Mutating an antibody against a bacterial GIY-YIG nuclease

The target is a bacterial protein of the GIY-YIG nuclease family, possibly a single domain of it. The binding site spans strands, helices and the loops between them, and the binder is an antibody Fv.

Target sequence: MPRKYSFYVYILANSTYTVFYTGVTNDLDKRIWQHKRKESKFTSKYNCDILLYYEHFTYIQNAIAREKQLKKWKREWKIQLIKTMNPEMIDLAKDWYKDAL

Starting design: VH: QVQLVESGGGVVRPGRSLRLSCAASGFTIKSYSTNWVRQAPGKGLEWVAYIRDLTKVTYYRDSVKGRFTISRDDSKNTLYLQMNSLRTEDTAVYYCARMINGAEIDDGVRSGMDVWGLGTTVTVSS VL: DIVMTQSPLSLSVTPGEPASISCRSSQSLEIAGVLNYLDWYLQKPGHSPQLLIYLGSNRASGVPDRFSGSGSGTEYTLKISRVEAEDVGVYYCMQGYQVRRTFGQGTKLEIK

The two are predicted to dock like this:
Amino acid sequence: MPRKYSFYVYILANSTYTVFYTGVTNDLDKRIWQHKRKESKFTSKYNCDILLYYEHFTYIQNAIAREKQLKKWKREWKIQLIKTMNPEMIDLAKDWYKDAL
Amino acid sequence: QVQLVESGGGVVRPGRSLRLSCAASGFTIKSYSTNWVRQAPGKGLEWVAYIRDLTKVTYYRDSVKGRFTISRDDSKNTLYLQMNSLRTEDTAVYYCARMINGAEIDDGVRSGMDVWGLGTTVTVSS
Amino acid sequence: DIVMTQSPLSLSVTPGEPASISCRSSQSLEIAGVLNYLDWYLQKPGHSPQLLIYLGSNRASGVPDRFSGSGSGTEYTLKISRVEAEDVGVYYCMQGYQVRRTFGQGTKLEIK
Repeated sequence: MPRKYSFYVYILANSTYTVFYTGVTNDLDKRIWQHKRKESKFTSKYNCDILLYYEHFTYIQNAIAREKQLKKWKREWKIQLIKTMNPEMIDLAKDWYKDAL
Repeated sequence: QVQLVESGGGVVRPGRSLRLSCAASGFTIKSYSTNWVRQAPGKGLEWVAYIRDLTKVTYYRDSVKGRFTISRDDSKNTLYLQMNSLRTEDTAVYYCARMINGAEIDDGVRSGMDVWGLGTTVTVSS
Repeated sequence: DIVMTQSPLSLSVTPGEPASISCRSSQSLEIAGVLNYLDWYLQKPGHSPQLLIYLGSNRASGVPDRFSGSGSGTEYTLKISRVEAEDVGVYYCMQGYQVRRTFGQGTKLEIK
């Protein structure tokens, strides 16, 4: 059976928005939950668990290339990009886990 | 066949309410960010409201904020626009439109409304 | 709000000849020198709008290659290399840079 693959490139911030983290995953919901529970060494050290932005891909090589590109982008370009989706720079995942409780 | 079909338009007096529906077929509506766009008679296109795919975060044009509510029922594959306190300037054809999902074009950045409904007419007159 | 200004507002073209429509934005729609948040739509008489070009220059599925988009920053152009009778309608540019989308006022294309 053919399967449709999903990959996400995403940007997190800490609570003061002084640290951005760019990642890639095949399961965005699970990965953001891991960040919020401090199960990642980098994001737990800097408390990066606010989901600011995401992009969706079906081909992993394109997602990896985009992740690498965004990691090299100036902070001001990342903020401009985030605001095209999330102008108030709020946690896009703030309501994802309320119903799971 | 990918399709959007609006319904619920009509003629109402100012201050009344209407609820527009937009039924999606041939695709799963929750996988797409969706919009309402309107066109007053003889005028151009005007964006009204937006609801995001995964997070369902909503945005409105200022002139309808507080009066209109965009929502989505994923179990019915349907987008809604609840329009309260209608004004004569809300008279228009209302279209629903979906945004491109980057996964289909393998380009993570989104712009463009690639599927539009046929529109439903709302007339607000005294 | 980002104001989108189209020119001309009306265009009359002999079949087989090229056409060009300009769109200017009140602020840059460009990010990082590579993303241009400008789309083009055609509304044929009696129909809903249809997407022609997204992100400045990408043709939507099923759109003939006689349509092309170009530009950056605040200046964008839609070109039709050879106009056909089926191209009649109103053309709109739209910015997607802000969540609050705004359209140009429209350009009506007619056949001479």

All structures and outcomes here are predictions from models, and none has been checked by experiment. Antibody residues carry H: or L: for the heavy or light chain, target residues have no prefix, and numbering is sequential along each chain.

At the start, CDR-H2 covers a largely hydrophobic patch of Y8, Y54, M85, P87, L92 and W96. CDR-H3 makes hydrogen bonds to H56, T58 and N62. CDR-L1 rests against W73, W77, Q80 and T84, while CDR-L3 meets M85 and P87. Each step mutates the best design so far, the incumbent, and is compared with it.

Q: What does L:A32G do?

A: Predicted binding is about the same, and the starting design stays. The alanine in CDR-L1 rests against W73 and W77, which glycine only grazes, so its methyl group appears to contribute little.

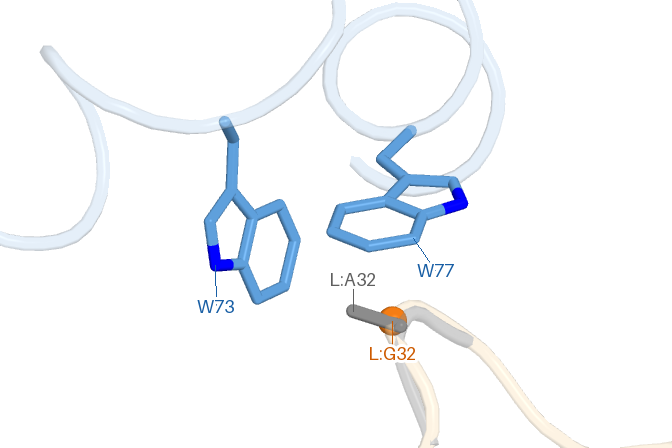
L:A32G beside W73 and W77, with the old side chain in gray, the new in orange and target residues in blue. Only one of the repeated predictions is pictured each time, with dashes for its possible hydrogen bonds; the text counts only contacts that most of the models share.

Q: What about H:T55S?

A: It is predicted to strengthen binding and joins the incumbent. Threonine presses against Y54, L92 and W96, whereas serine hardly reaches them. Its CDR-H2 neighbours H:D53 and H:L54 gain backbone hydrogen bonds to Y54 and W96 respectively, although the aspartate loses its side-chain bond. Removing the branch may let the loop settle better.

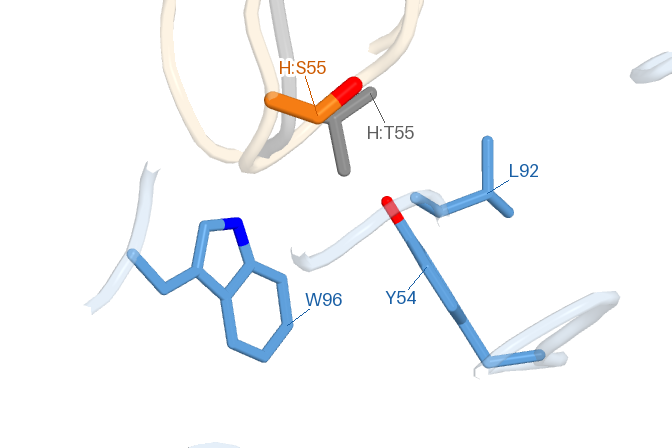
H:T55S with Y54, L92 and W96.

Q: How does H:D106I + H:G108I + L:Q98M fare?

A: It is expected to reduce affinity sharply. In CDR-H3, H:D106 hydrogen-bonds to T58, Y59 and N62, while isoleucine merely brushes N62. H:I108 loses the glycine's light contact with E55, H56 and F57, and L:98 stays marginal to T84. Two branched, oily side chains may suit this loop poorly, but their effects cannot be separated.

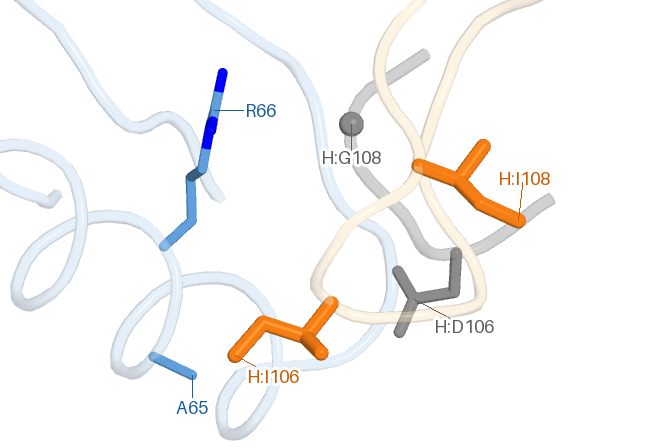
H:D106I + H:G108I near A65 and R66, with the old binder laid onto the new pose.

Q: What happens with H:D53Q + L:L35F + L:Y37W?

A: Binding is predicted to weaken. L:F35 lies against R66 and W73 more fully than leucine does, and L:W37 keeps the T84 contact. H:Q53, however, gives up the aspartate's packing and backbone hydrogen bond with Y54, which may outweigh any light-chain gain.

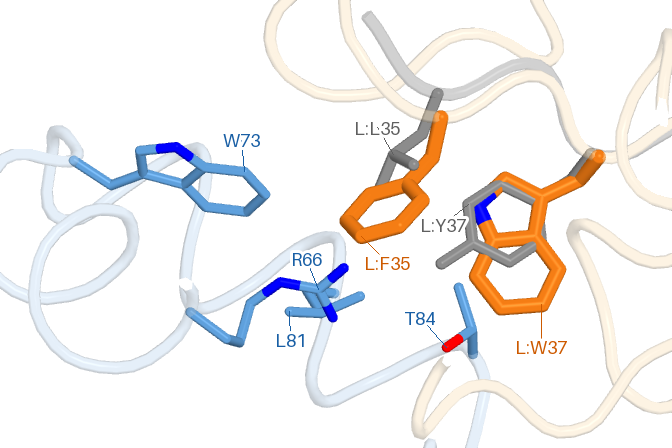
L:L35F + L:Y37W with R66, W73, L81 and T84.

Q: And H:S33Y?

A: This CDR-H1 mutation is predicted to be harmful. Tyrosine packs against M85, which serine only skims, but H:R52 loses its own contact there and the backbone bonds from H:D53 and H:L54 disappear. The ring may be crowding CDR-H2.

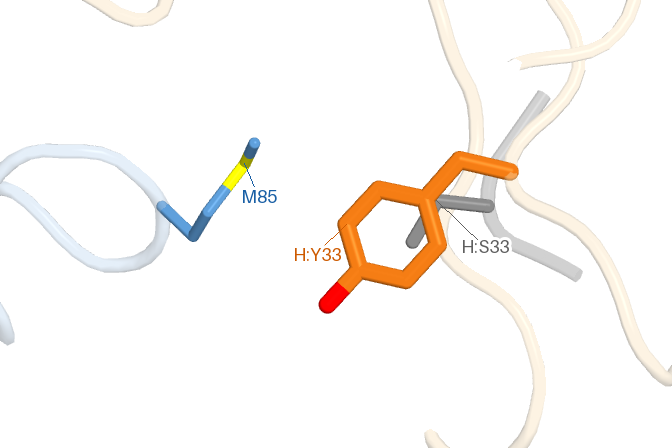
H:S33Y next to M85.

Q: What comes of H:R52F + H:G102Y + H:D106P?

A: The trio is expected to reduce affinity. H:F52 still meets M85 and L92 but cannot make the arginine's hydrogen bonds to Y54. H:Y102 trades a backbone bond to H56 for packing, and H:P106 leaves the interface. Lost hydrogen bonding across both loops is a plausible cause.

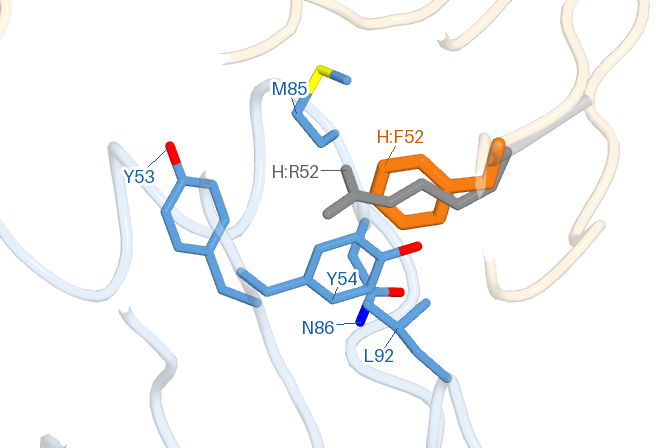
H:R52F among Y53, Y54, M85, N86 and L92.

Q: What is the effect of H:G108K?

A: It is predicted to weaken binding. Glycine lies lightly along E55, H56 and F57. Lysine finds no lasting partner, and nearby H:D106 loses some of its hold on F57 and T58. Together with the isoleucine variant, this suggests that the loop needs glycine's small size or flexibility here.

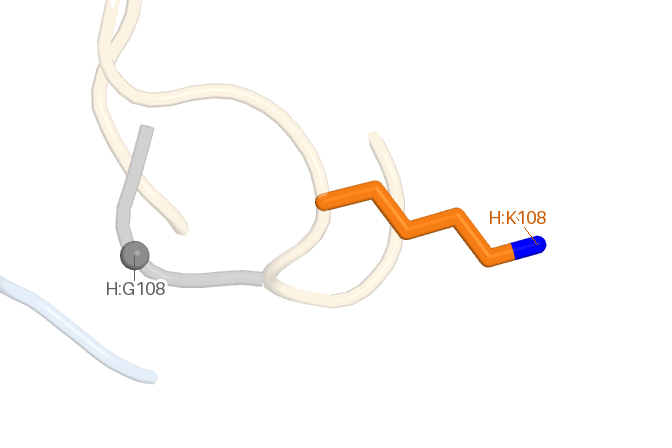
H:G108K, with the old binder laid onto the new pose and no target residue close enough to draw.

Q: How about H:R52S + H:N101E + L:V34K?

A: Expected affinity hardly moves, so the incumbent stands. H:S52 drops the arginine's contacts with Y54, M85 and L92, and L:K34 loses a faint touch on W73. Meanwhile H:E101 hydrogen-bonds to H56, and the backbones of H:L54 and H:S55 bond to Y54. Gains and losses may cancel.

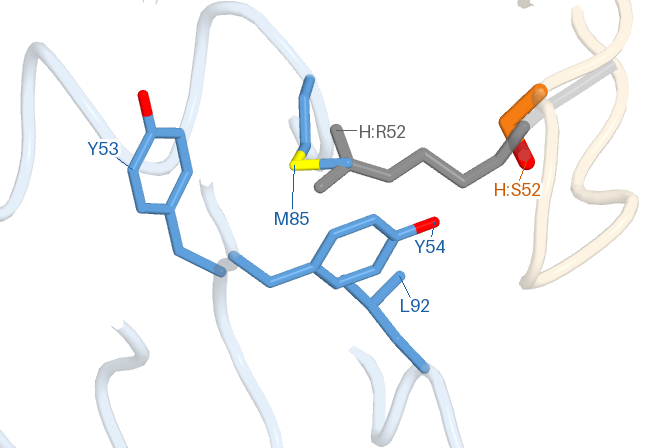
H:R52S with Y53, Y54, M85 and L92.

Q: What does H:D106T do?

A: It is predicted to be harmless, though it is not adopted. Of the aspartate's network with F57, T58, Y59 and N62, only a backbone hydrogen bond to N62 survives. That network apparently matters less than it looks, so its loss alone is a weak explanation for the isoleucine and proline steps.

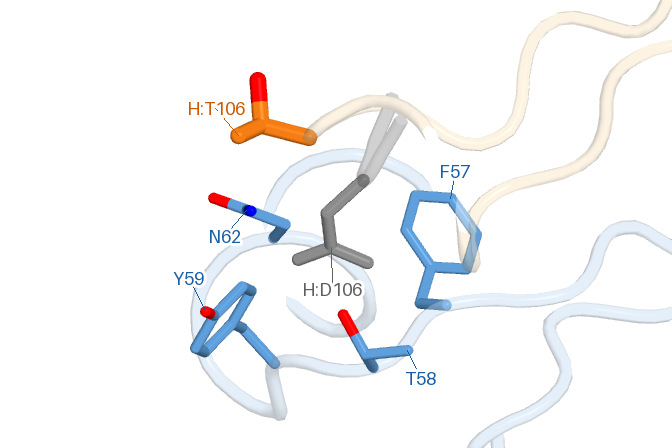
H:D106T beside F57, T58, Y59 and N62.

Q: Where does H:G102Q + H:R110Y + L:L35K lead?

A: Predicted binding stays level, and the incumbent remains. H:Q102 loses the backbone bond to H56, H:Y110 keeps E55 and M85 but not Y53, and L:K35 brings a positive charge near R66. A new hydrogen bond from H:Y50 to the M85 backbone may compensate, but the contacts do not fully explain the tolerance.

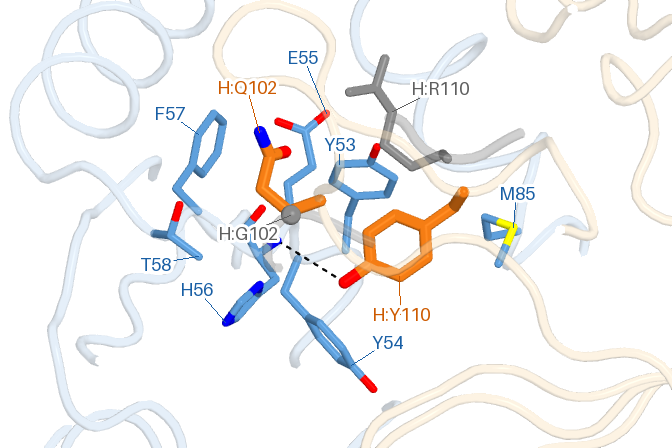
H:R110Y + H:G102Q with the stretch from Y53 to T58, and M85.

Q: And H:D53S?

A: This mutation is predicted to weaken binding greatly. Serine keeps the backbone hydrogen bond to Y54 but loses the aspartate's packing against it. That seems too small a change for so large an effect. Since the glutamine variant also fares poorly, the short carboxylate may help shape CDR-H2.

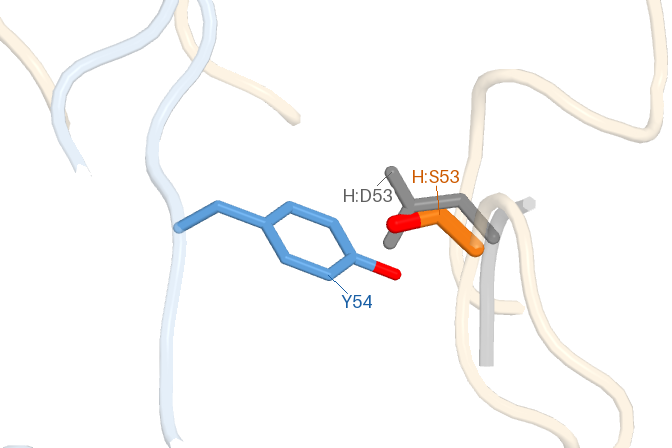
H:D53S next to Y54.

Q: How does H:S55T + H:A103T + H:D106I turn out?

A: Lower affinity is expected. H:T55 regains its packing with Y54, L92 and W96, while the neighbouring backbone bonds that came with serine vanish. H:T103 loses the alanine's backbone bond to H56, and H:I106 has no stable contact. Undoing H:T55S probably accounts for part of the decline.

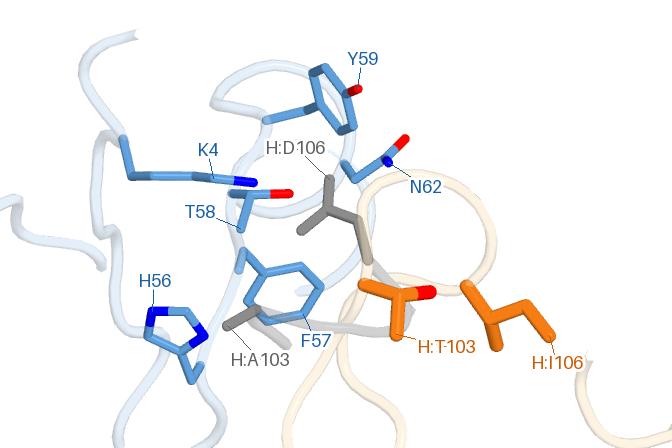
H:D106I + H:A103T with K4, H56, F57, T58, Y59 and N62.

Q: What follows from H:Y50D + H:L54E + L:G96R?

A: The set is predicted to be very harmful. The pose shifts, H:D50 loses the tyrosine's contact with M85, and L:R96 remains at the fringe of T84. H:E54 hydrogen-bonds to Y8 but puts a charge among Y8, Y54 and W96. Stripping water from that carboxylate could be costly, though this step does not isolate it.

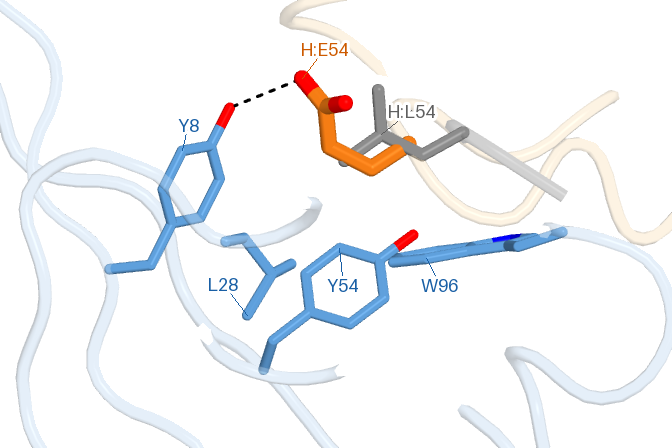
H:L54E among Y8, L28, Y54 and W96.

Q: What about H:E104D + H:D107Y + L:Y37F?

A: The combination is expected to enhance affinity, and all three mutations enter the incumbent. Neither new CDR-H3 residue holds a steady contact, L:F37 meets T84 as tyrosine does, and H:R110 loses its packing with M85. The contacts do not explain the gain, which might involve loop shape or the removal of a negative charge.

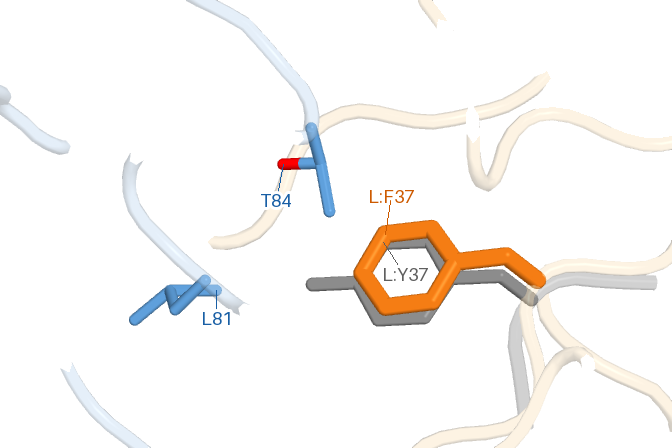
L:Y37F beside L81 and T84.

Q: What happens with H:Y59R?

A: It is predicted to be neutral and is left behind. Arginine exchanges the tyrosine's packing against P87 for a salt bridge with E88, and H:D104 pairs with K4. Hydrophobic contacts from H:Y50 to M85 and H:V57 to I90 are lost. Salt bridges compete with water, so these may only repay the lost packing.

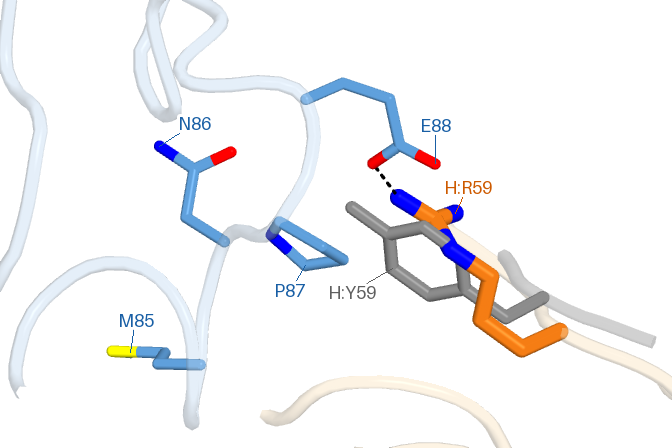
H:Y59R with M85, N86, P87 and E88.

Q: How does H:R52Q + H:S111A + L:V34E fare?

A: It is predicted to strengthen binding and becomes the incumbent. L:E34 hydrogen-bonds to Q69 and W73, where valine only grazes W73. H:Q52 leaves Y54 and L92 but bonds to the M85 backbone, while H:D53 and the backbones of H:L54 and H:S55 bond to Y54. H:111 stays off the interface. Either set of new polar contacts could be responsible.

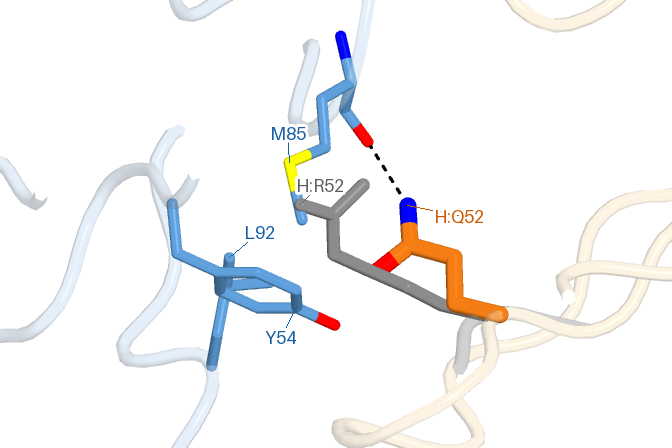
H:R52Q with Y54, M85 and L92.

Q: What is the effect of H:Q52E + L:E30L + L:A32V?

A: Affinity is expected to fall steeply. Glutamate lacks the glutamine's hydrogen-bond donor, and the bond to the M85 backbone is lost. L:V32 keeps W73 and W77 and adds a backbone bond to Q80, but L:I31 loses both tryptophans, perhaps through crowding. L:30 only skims Q80 either way, and the damage could come from either chain.

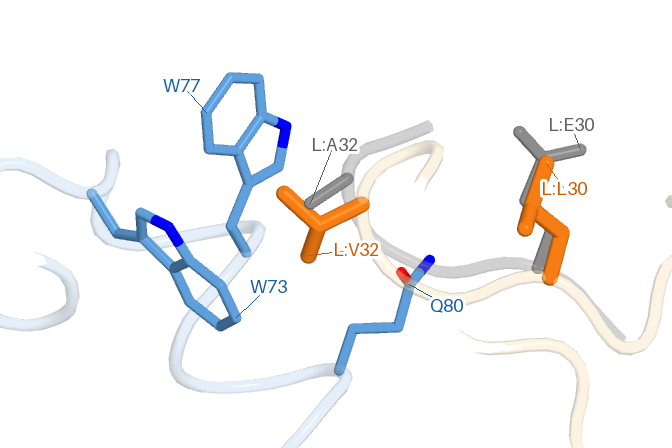
L:A32V + L:E30L beside W73, W77 and Q80.

Q: What does L:V99P do?

A: Little change in binding is predicted, and the incumbent keeps valine. Proline in CDR-L3 retains M85 and P87 and adds T84, while some heavy-chain contacts rearrange. Either compact nonpolar side chain seems to suit this spot.

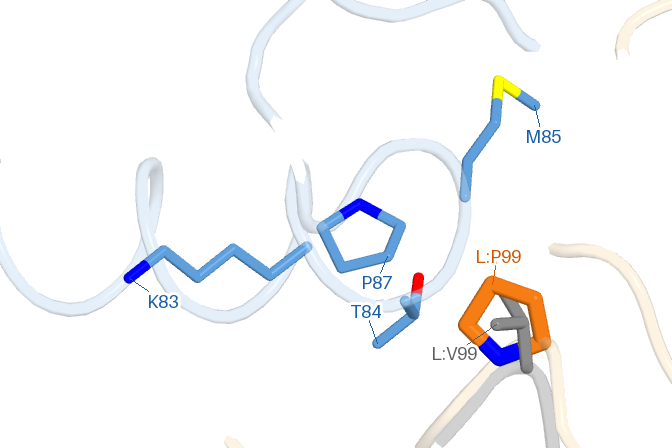
L:V99P with K83, T84, M85 and P87.

The best design overall carries H:R52Q + H:T55S + H:E104D + H:D107Y + H:S111A + L:V34E + L:Y37F, and it is predicted to bind far better than the start, with a confidently modelled interface.

Final design: VH: QVQLVESGGGVVRPGRSLRLSCAASGFTIKSYSTNWVRQAPGKGLEWVAYIQDLSKVTYYRDSVKGRFTISRDDSKNTLYLQMNSLRTEDTAVYYCARMINGADIDYGVRAGMDVWGLGTTVTVSS VL: DIVMTQSPLSLSVTPGEPASISCRSSQSLEIAGELNFLDWYLQKPGHSPQLLIYLGSNRASGVPDRFSGSGSGTEYTLKISRVEAEDVGVYYCMQGYQVRRTFGQGTKLEIK

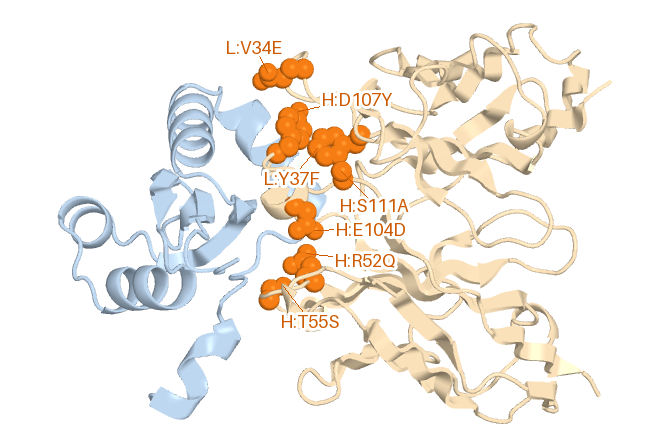
The whole final complex, with the target in pale blue, the binder in pale orange and side chains that differ from the start as orange spheres.

The predictions favor a binder that fits CDR-H2 closely around Y54. The clearest evidence, from single mutations, supports aspartate over serine at H:53 and serine over threonine at H:55. Combined steps suggest a hydrophobic leucine at H:54 against Y8 and Y54, and a neutral hydrogen-bond donor such as glutamine at H:52 for the M85 backbone.

Along H56 to N62, the modelled interface relies on H:N101, H:A103 and H:D106, with H:R110 reaching Y54 and M85. Glycine is favored at H:108, and a small polar residue, aspartate or threonine, at H:106. On the light chain, the favored arrangement has L:I31 and a small residue at L:32 against W73 and W77, glutamate at L:34 bonding to Q69 and W73, an aromatic ring at L:37 on T84, and a compact nonpolar residue at L:99 on M85 and P87.

The predictions argue against tyrosine at H:33 and lysine at H:108. Less certainly, because these mutations come in groups, they also discourage acidic residues at H:50, H:52 and H:54, isoleucine or proline at H:106, and branched side chains at H:108 and L:32. Extra contact at one position is a poor guide to predicted affinity when it costs the neighbouring residues theirs.